# Fitting a nanobody to an acidic strand and a hydrophobic patch

The site posed a mixed chemical problem: a strand rich in carboxylates, which are costly to bury without a partner, lay beside nonpolar side chains that offered a surface to cover. It belonged to a cytochrome oxidase subunit II copper A binding domain-containing protein from unclassified Planctomycetaceae.

Target sequence: MKTRKQYFSFNCRLTIVAVFLFVGCTSEPVAPIHQVKIEMIGNDFKWNSRYAGRDGEFNTEDDRLAKQVLHVPLEADIEIVLKSRDYLYTLELPFADKEEIAVPDLAFSLQFKADRLGSFKMPGSQMCGYTHPDLIGTLIIESQEEFSRWLDRNRNGDVAD

Starting nanobody: EVQLQASGGGLVQAGGSLRLSCAASGSIRNIYVTAWYRQSPGKERELVAKSFRGRLTYADSVKGRFTISNDAAKNTVDLQMNSLKPEDTAVYYCNAIILPGSGGSGPHKIVWGQGTQVTVSS

Structure prediction before any mutation:
Amino acid sequence: MKTRKQYFSFNCRLTIVAVFLFVGCTSEPVAPIHQVKIEMIGNDFKWNSRYAGRDGEFNTEDDRLAKQVLHVPLEADIEIVLKSRDYLYTLELPFADKEEIAVPDLAFSLQFKADRLGSFKMPGSQMCGYTHPDLIGTLIIESQEEFSRWLDRNRNGDVAD
Amino acid sequence: EVQLQASGGGLVQAGGSLRLSCAASGSIRNIYVTAWYRQSPGKERELVAKSFRGRLTYADSVKGRFTISNDAAKNTVDLQMNSLKPEDTAVYYCNAIILPGSGGSGPHKIVWGQGTQVTVSS
Repeated sequence: MKTRKQYFSFNCRLTIVAVFLFVGCTSEPVAPIHQVKIEMIGNDFKWNSRYAGRDGEFNTEDDRLAKQVLHVPLEADIEIVLKSRDYLYTLELPFADKEEIAVPDLAFSLQFKADRLGSFKMPGSQMCGYTHPDLIGTLIIESQEEFSRWLDRNRNGDVAD
Repeated sequence: EVQLQASGGGLVQAGGSLRLSCAASGSIRNIYVTAWYRQSPGKERELVAKSFRGRLTYADSVKGRFTISNDAAKNTVDLQMNSLKPEDTAVYYCNAIILPGSGGSGPHKIVWGQGTQVTVSS
């Protein structure tokens, strides 16, 4: 049985009351995110990733962008769609005991539940080649509130490593 | 030069079973992924089952009913289909992804077999 927790974002509003100016702060609930779909594309020995919007569609103008460091919220069902623009790549996810291949012109998915907080390795490599540092990823499972703040900071390719 | 030949399709009543077989010929040392796809009229081809480094993946619609396996004696990749439903009616294709013979820095190849028709009557 899943326990649903409400998450809040803080908004401060300028409120003018009677004779004097007051600054009031309110917290508004933010709906939890229980499903996350990410597209991870291998190209030139690097991962470039984007998050689908709420409709499950990828929109290049409004998608949240990442490289090989992925943030997801606790208790969400995660799907990572692996693709490639050039070579064969692999991505391991020891957290969920999974491995998948990124193949040009095909798409295969990793699916798992983000069932505990932490920072977990996602080792990647070019298939039958040397390990490359920019293919070694990290999965960060964090609270719903931290994930919402991360999403707000990472709009349209403004991604901190 | 790897060629794939799928067989085992046919007409079966709902609830029945079929076993599809995909025979590989030619140089097979570098097959890294094997898969079964299916295509119903008016729909795109969809992944049904895949084997990659011993890891098996299934479409949600077939989990618990279909099993992909290797038969090393026959050099085939088989798809056992149990508890068949009318919505499983499709042309089934086997697929292989082949690494280059010299270590993986060259181009990969994607090979498709001819389709085999599976028809499930209600």

All structures here were modeled, so every effect on binding is a prediction, not a measurement. Numbering runs sequentially along each chain, not by an antibody scheme.

At the start, the binder's CDR2 loop faced target Asp97, Glu99 and Glu100, while CDR3 met target Leu88, Val103, Pro104, Leu106 and Phe108. Each mutant was made from the running best and compared with it. All substitutions were in the binder.

## Lys50Pro, Phe52Gln and Gly103Leu

Computed binding went down sharply, and no reliable pose emerged. Binder Lys50 had formed a salt bridge with target Glu100, and binder Phe52 had lain along target Glu99, Glu100 and Ile101. Losing both charge and ring plausibly unseated CDR2.

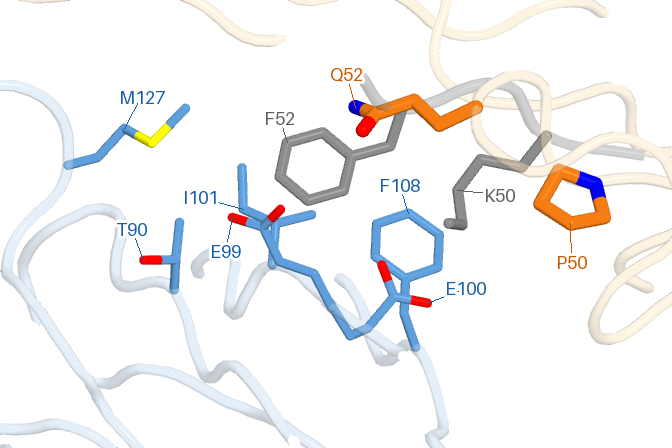
Phe52Gln and Lys50Pro, laid onto the earlier pose near target Glu99, Glu100 and Ile101, with old side chains gray, new ones orange and target residues blue. Each close-up shows one of several predicted models, with close polar atoms joined by dashes; the text goes by what most predictions agree on, which may be fewer bonds.

## Phe52Ser and Gly104Asp

Predicted binding was greatly reduced. Serine, probably too small to reach the strand, kept none of the ring's contacts, and binder Val33 lost target Ile101. Binder position 104 gave up only a glancing touch on target Met127.

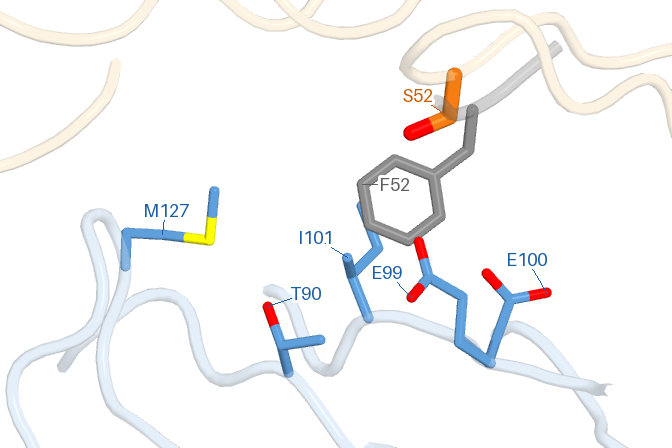
Phe52Ser near target Glu99, Glu100 and Ile101.

## Phe52Tyr and Gly103Phe

This pair was predicted to be tolerated. Tyrosine preserved the ring's contacts and added a hydrogen bond to target Glu99, while binder Phe103 just grazed target Cys128. With no net gain, the starting design remained the running best.

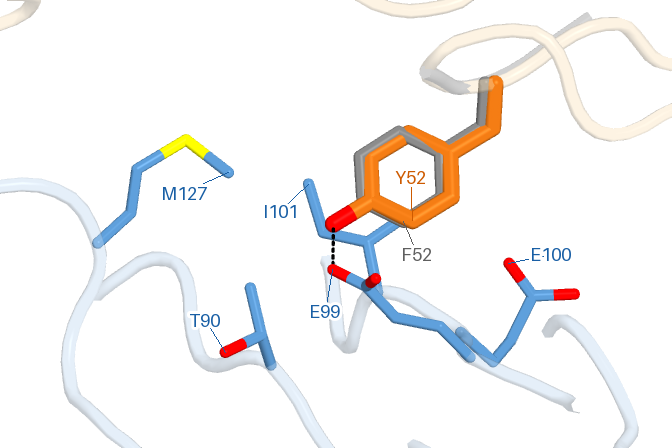
Phe52Tyr beside target Glu99, Glu100 and Ile101.

## Val33Ile, Arg53Asp and Thr57Ala

The mutant was far less likely to bind, by the model, and could not be placed with confidence. Binder Arg53 had paired with target Glu99, which aspartate would be expected to repel. Enlarging binder Val33 against target Ile101 may also have mattered.

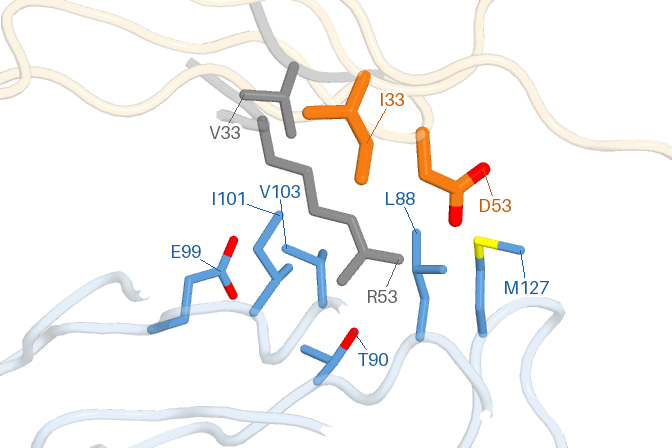
Val33Ile and Arg53Asp with target Glu99 and Ile101.

## Lys50Ala, Arg53Lys and Arg55Gly

These substitutions were predicted to be severely damaging, leaving no dependable pose. Binder Arg55 had formed salt bridges with target Asp97 and Glu99 and a hydrogen bond to that aspartate's backbone. Removing it along with binder Lys50 probably left the acidic strand short of partners.

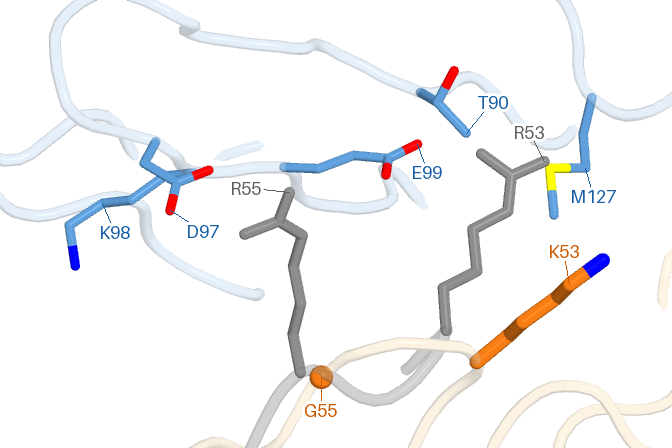
Arg55Gly and Arg53Lys, laid onto the earlier pose near target Asp97, Lys98 and Glu99.

## Lys50Arg and His108Tyr

Computed binding went down steeply. Arginine retained the salt bridge to target Glu100, but tyrosine kept only target Pro104, losing target Leu88. Binder Val33 and Leu47 also lost nonpolar contacts, suggesting that one or both larger side chains disturbed the fit.

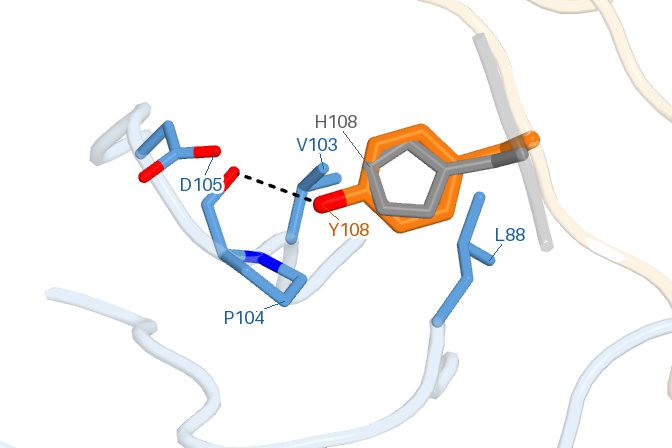
His108Tyr near target Leu88 and Pro104.

## Arg53Lys and His108Phe

Predicted binding was improved, and this mutant became the running best. Binder Lys53 kept the salt bridge to target Glu99 and also rested against that residue, although binder Arg55 lost its own bridge there. Binder Phe108 covered target Leu88 and Pro104 as histidine had, and its nonpolar ring plausibly suited them better.

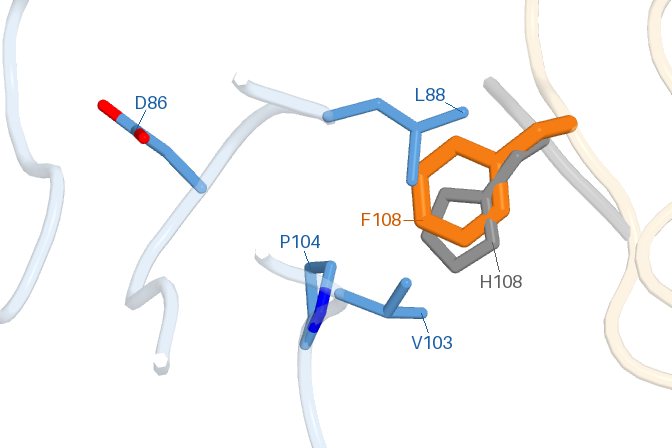
His108Phe against target Leu88 and Pro104.

## Tyr32His and Phe52Leu

Predicted binding was strongly reduced. Binder Tyr32 had touched target Ile101 in the running best, whereas histidine made no lasting contact. Leucine reached the same strand residues as binder Phe52, but may have covered them less well than a flat ring.

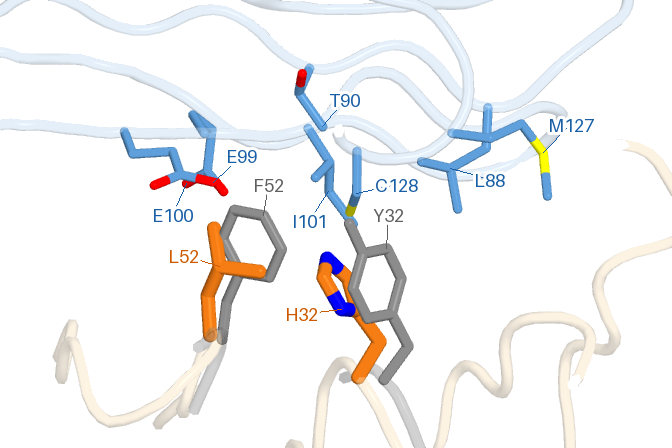
Phe52Leu and Tyr32His near target Glu99, Glu100 and Ile101.

## Gly104Asp, Ser105Asn and Gly106Asp

Predicted binding was essentially unchanged. These CDR3 positions had no stable hold on the target before or after. Tolerance of Gly104Asp here suggested that Phe52Ser had caused the earlier loss when the two were combined.

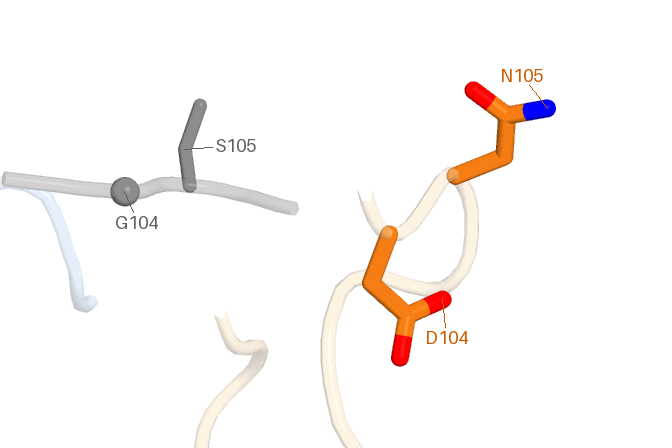
Ser105Asn and Gly104Asp, with the old binder laid onto the new pose and no target residue close enough to draw.

## Lys50Val and Phe52Arg

By the model, this mutant was much less likely to bind, and its pose was uncertain. Valine could not replace the salt bridge to target Glu100, and arginine gave up the ring beside target Ile101. Moving the positive charge along CDR2 apparently did not compensate.

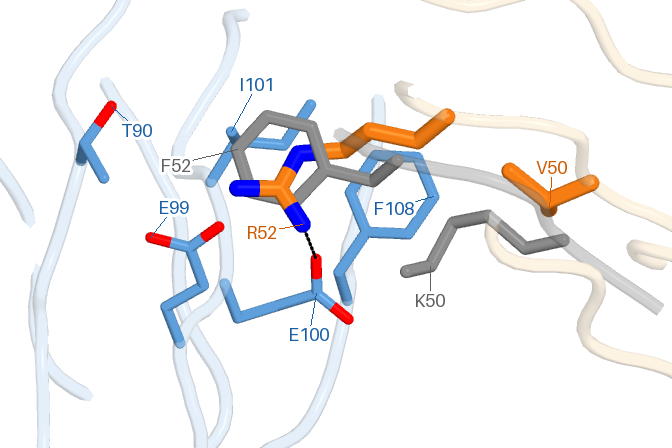
Phe52Arg and Lys50Val with target Glu99, Glu100 and Ile101.

## Ile97Thr, Gly104Ala and Ser105Ile

The model predicted these to be tolerated. Threonine, β-branched like isoleucine, maintained the contact that binder Ile97 made with target Leu88 in the running best. The other two positions stayed clear of the target.

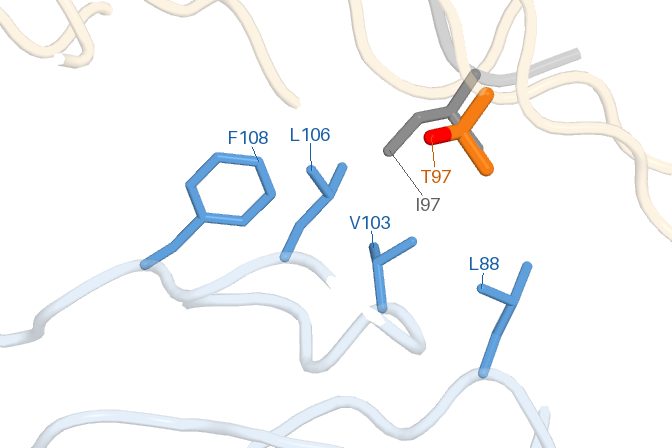
Ile97Thr near target Leu88, Val103 and Leu106.

## Ile97Trp and Phe108Asn

Computed binding went down by a wide margin. Tryptophan reached beyond target Leu88 to target Val103, Leu106 and Phe108, but asparagine lost target Pro104, and binder Ile110 lost target Val103. Crowding, a polar amide on a greasy patch, or both may have outweighed the added contacts.

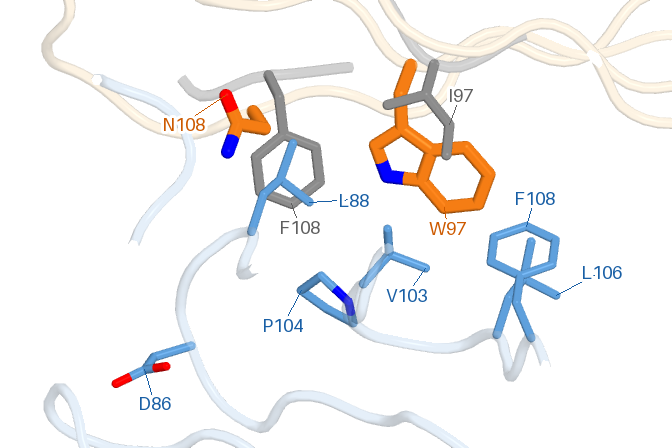
Ile97Trp and Phe108Asn among target Leu88, Val103, Pro104 and Leu106.

## Lys53Arg and Pro100Leu

This pair left predicted binding about unchanged. Arginine still paired with target Glu99, and binder position 100 made no persistent contact. Since either cation served, His108Phe seemed the likelier source of the earlier gain, though it was never tested alone.

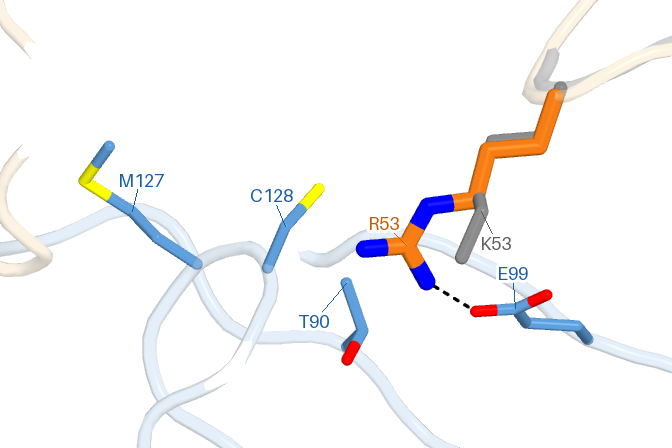
Lys53Arg beside target Glu99.

## Lys50Arg and Ile97Pro

The combination was predicted to be highly damaging and gave no trustworthy pose. Proline may have distorted the base of CDR3, where binder Ile97 had met target Leu88. Arginine, present in an earlier large loss too, may have fitted poorly by target Glu100 and Phe108.

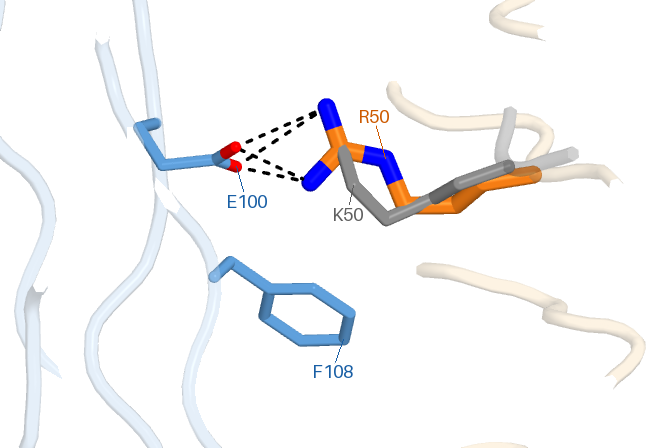
Lys50Arg with target Glu100 and Phe108.

## Thr34Met, Ile98Ala and Gly104Pro

Predicted binding was effectively unchanged. None of these positions engaged the target steadily in either form. Elsewhere, binder Tyr32 traded target Ile101 for Leu88, and binder Ile97 gained target Leu106.

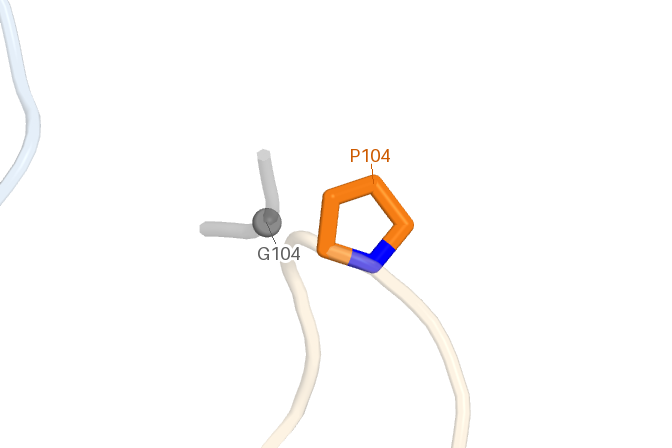
Gly104Pro, with no target residue close enough to draw.

## Ile97Val, Leu99Phe and Gly103Lys

Computed binding went up, making this the running best. The smaller valine kept target Leu88 and gained target Val103, perhaps through a snugger fit, while binder Tyr32 shifted from target Ile101 to Leu88. Binder Phe99 lost leucine's contact with target Met127, and binder Lys103 made none. The contacts did not settle which substitution helped.

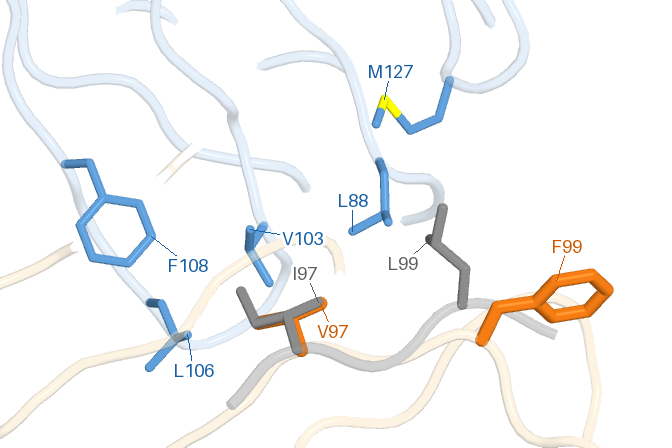
Ile97Val and Leu99Phe near target Leu88, Val103 and Met127.

## Tyr32Ala, Pro100Leu and Pro107Asp

All three together were predicted to be tolerated. Alanine lost target Leu88 but kept target Met127, and binder Phe99 picked up target Cys128. The replaced prolines had not held the target. The ring at binder position 32 thus looked dispensable, pointing to Phe52Leu in the earlier loss with Tyr32His.

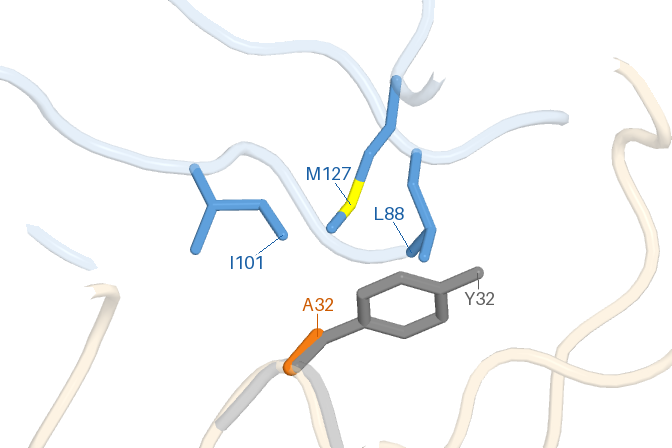
Tyr32Ala near target Leu88 and Met127.

## Tyr32Phe, Arg55Lys and Phe108Arg

Predicted binding was reduced drastically. Binder Phe32 kept tyrosine's contacts. Binder Lys55 retained the salt bridge to target Asp97 but lost the backbone hydrogen bond and the contacts with target Lys98 and Glu99. Binder Arg108 still reached target Leu88 and Pro104, but set a charge against nonpolar groups. Either of these last two changes could explain the drop.

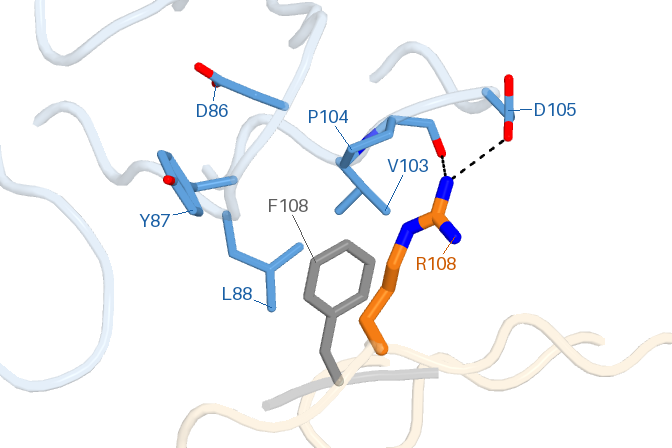
Phe108Arg near target Leu88 and Pro104.

## What this target wanted from a binder

The best design carried Arg53Lys, Ile97Val, Leu99Phe, Gly103Lys and His108Phe. Its modeled interface was confident, and its predicted binding was greatly improved over the start.

Final nanobody: EVQLQASGGGLVQAGGSLRLSCAASGSIRNIYVTAWYRQSPGKERELVAKSFKGRLTYADSVKGRFTISNDAAKNTVDLQMNSLKPEDTAVYYCNAVIFPGSKGSGPFKIVWGQGTQVTVSS

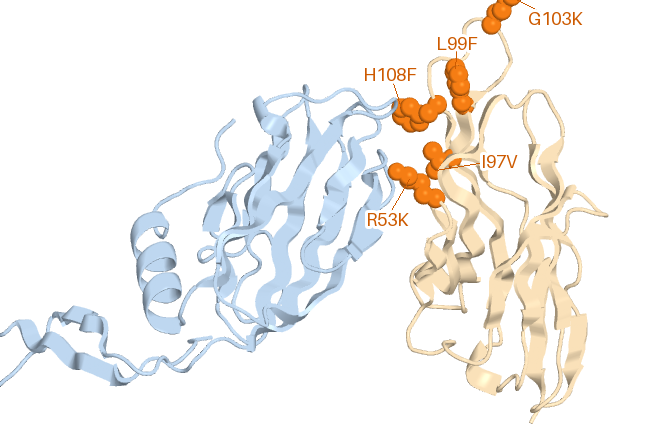
The final complex, with the target pale blue, the binder pale orange and side chains that differ from the start as orange spheres.

Because substitutions came in groups, preferences at single positions remained inferences. Along the acidic strand, the predictions favored well-placed cations on the binder: Lys50 for target Glu100, lysine or arginine at 53 for target Glu99, and Arg55 for target Asp97. Among them, binder position 52 called for phenylalanine or tyrosine, lying along the strand to target Ile101.

On the hydrophobic patch, they favored phenylalanine at binder position 108, over target Leu88 and Pro104, and a compact β-branched residue such as valine at 97. Binder Val33, Leu47, Ile110 and Trp112 completed the nonpolar cover, while binder positions 103 to 107 accepted varied chemistry.

The predictions argued against replacing binder Lys50 or Arg55, even with another cation, and against an acid at 53, a nonaromatic residue at 52, tryptophan or proline at 97, and tyrosine, asparagine or arginine at 108.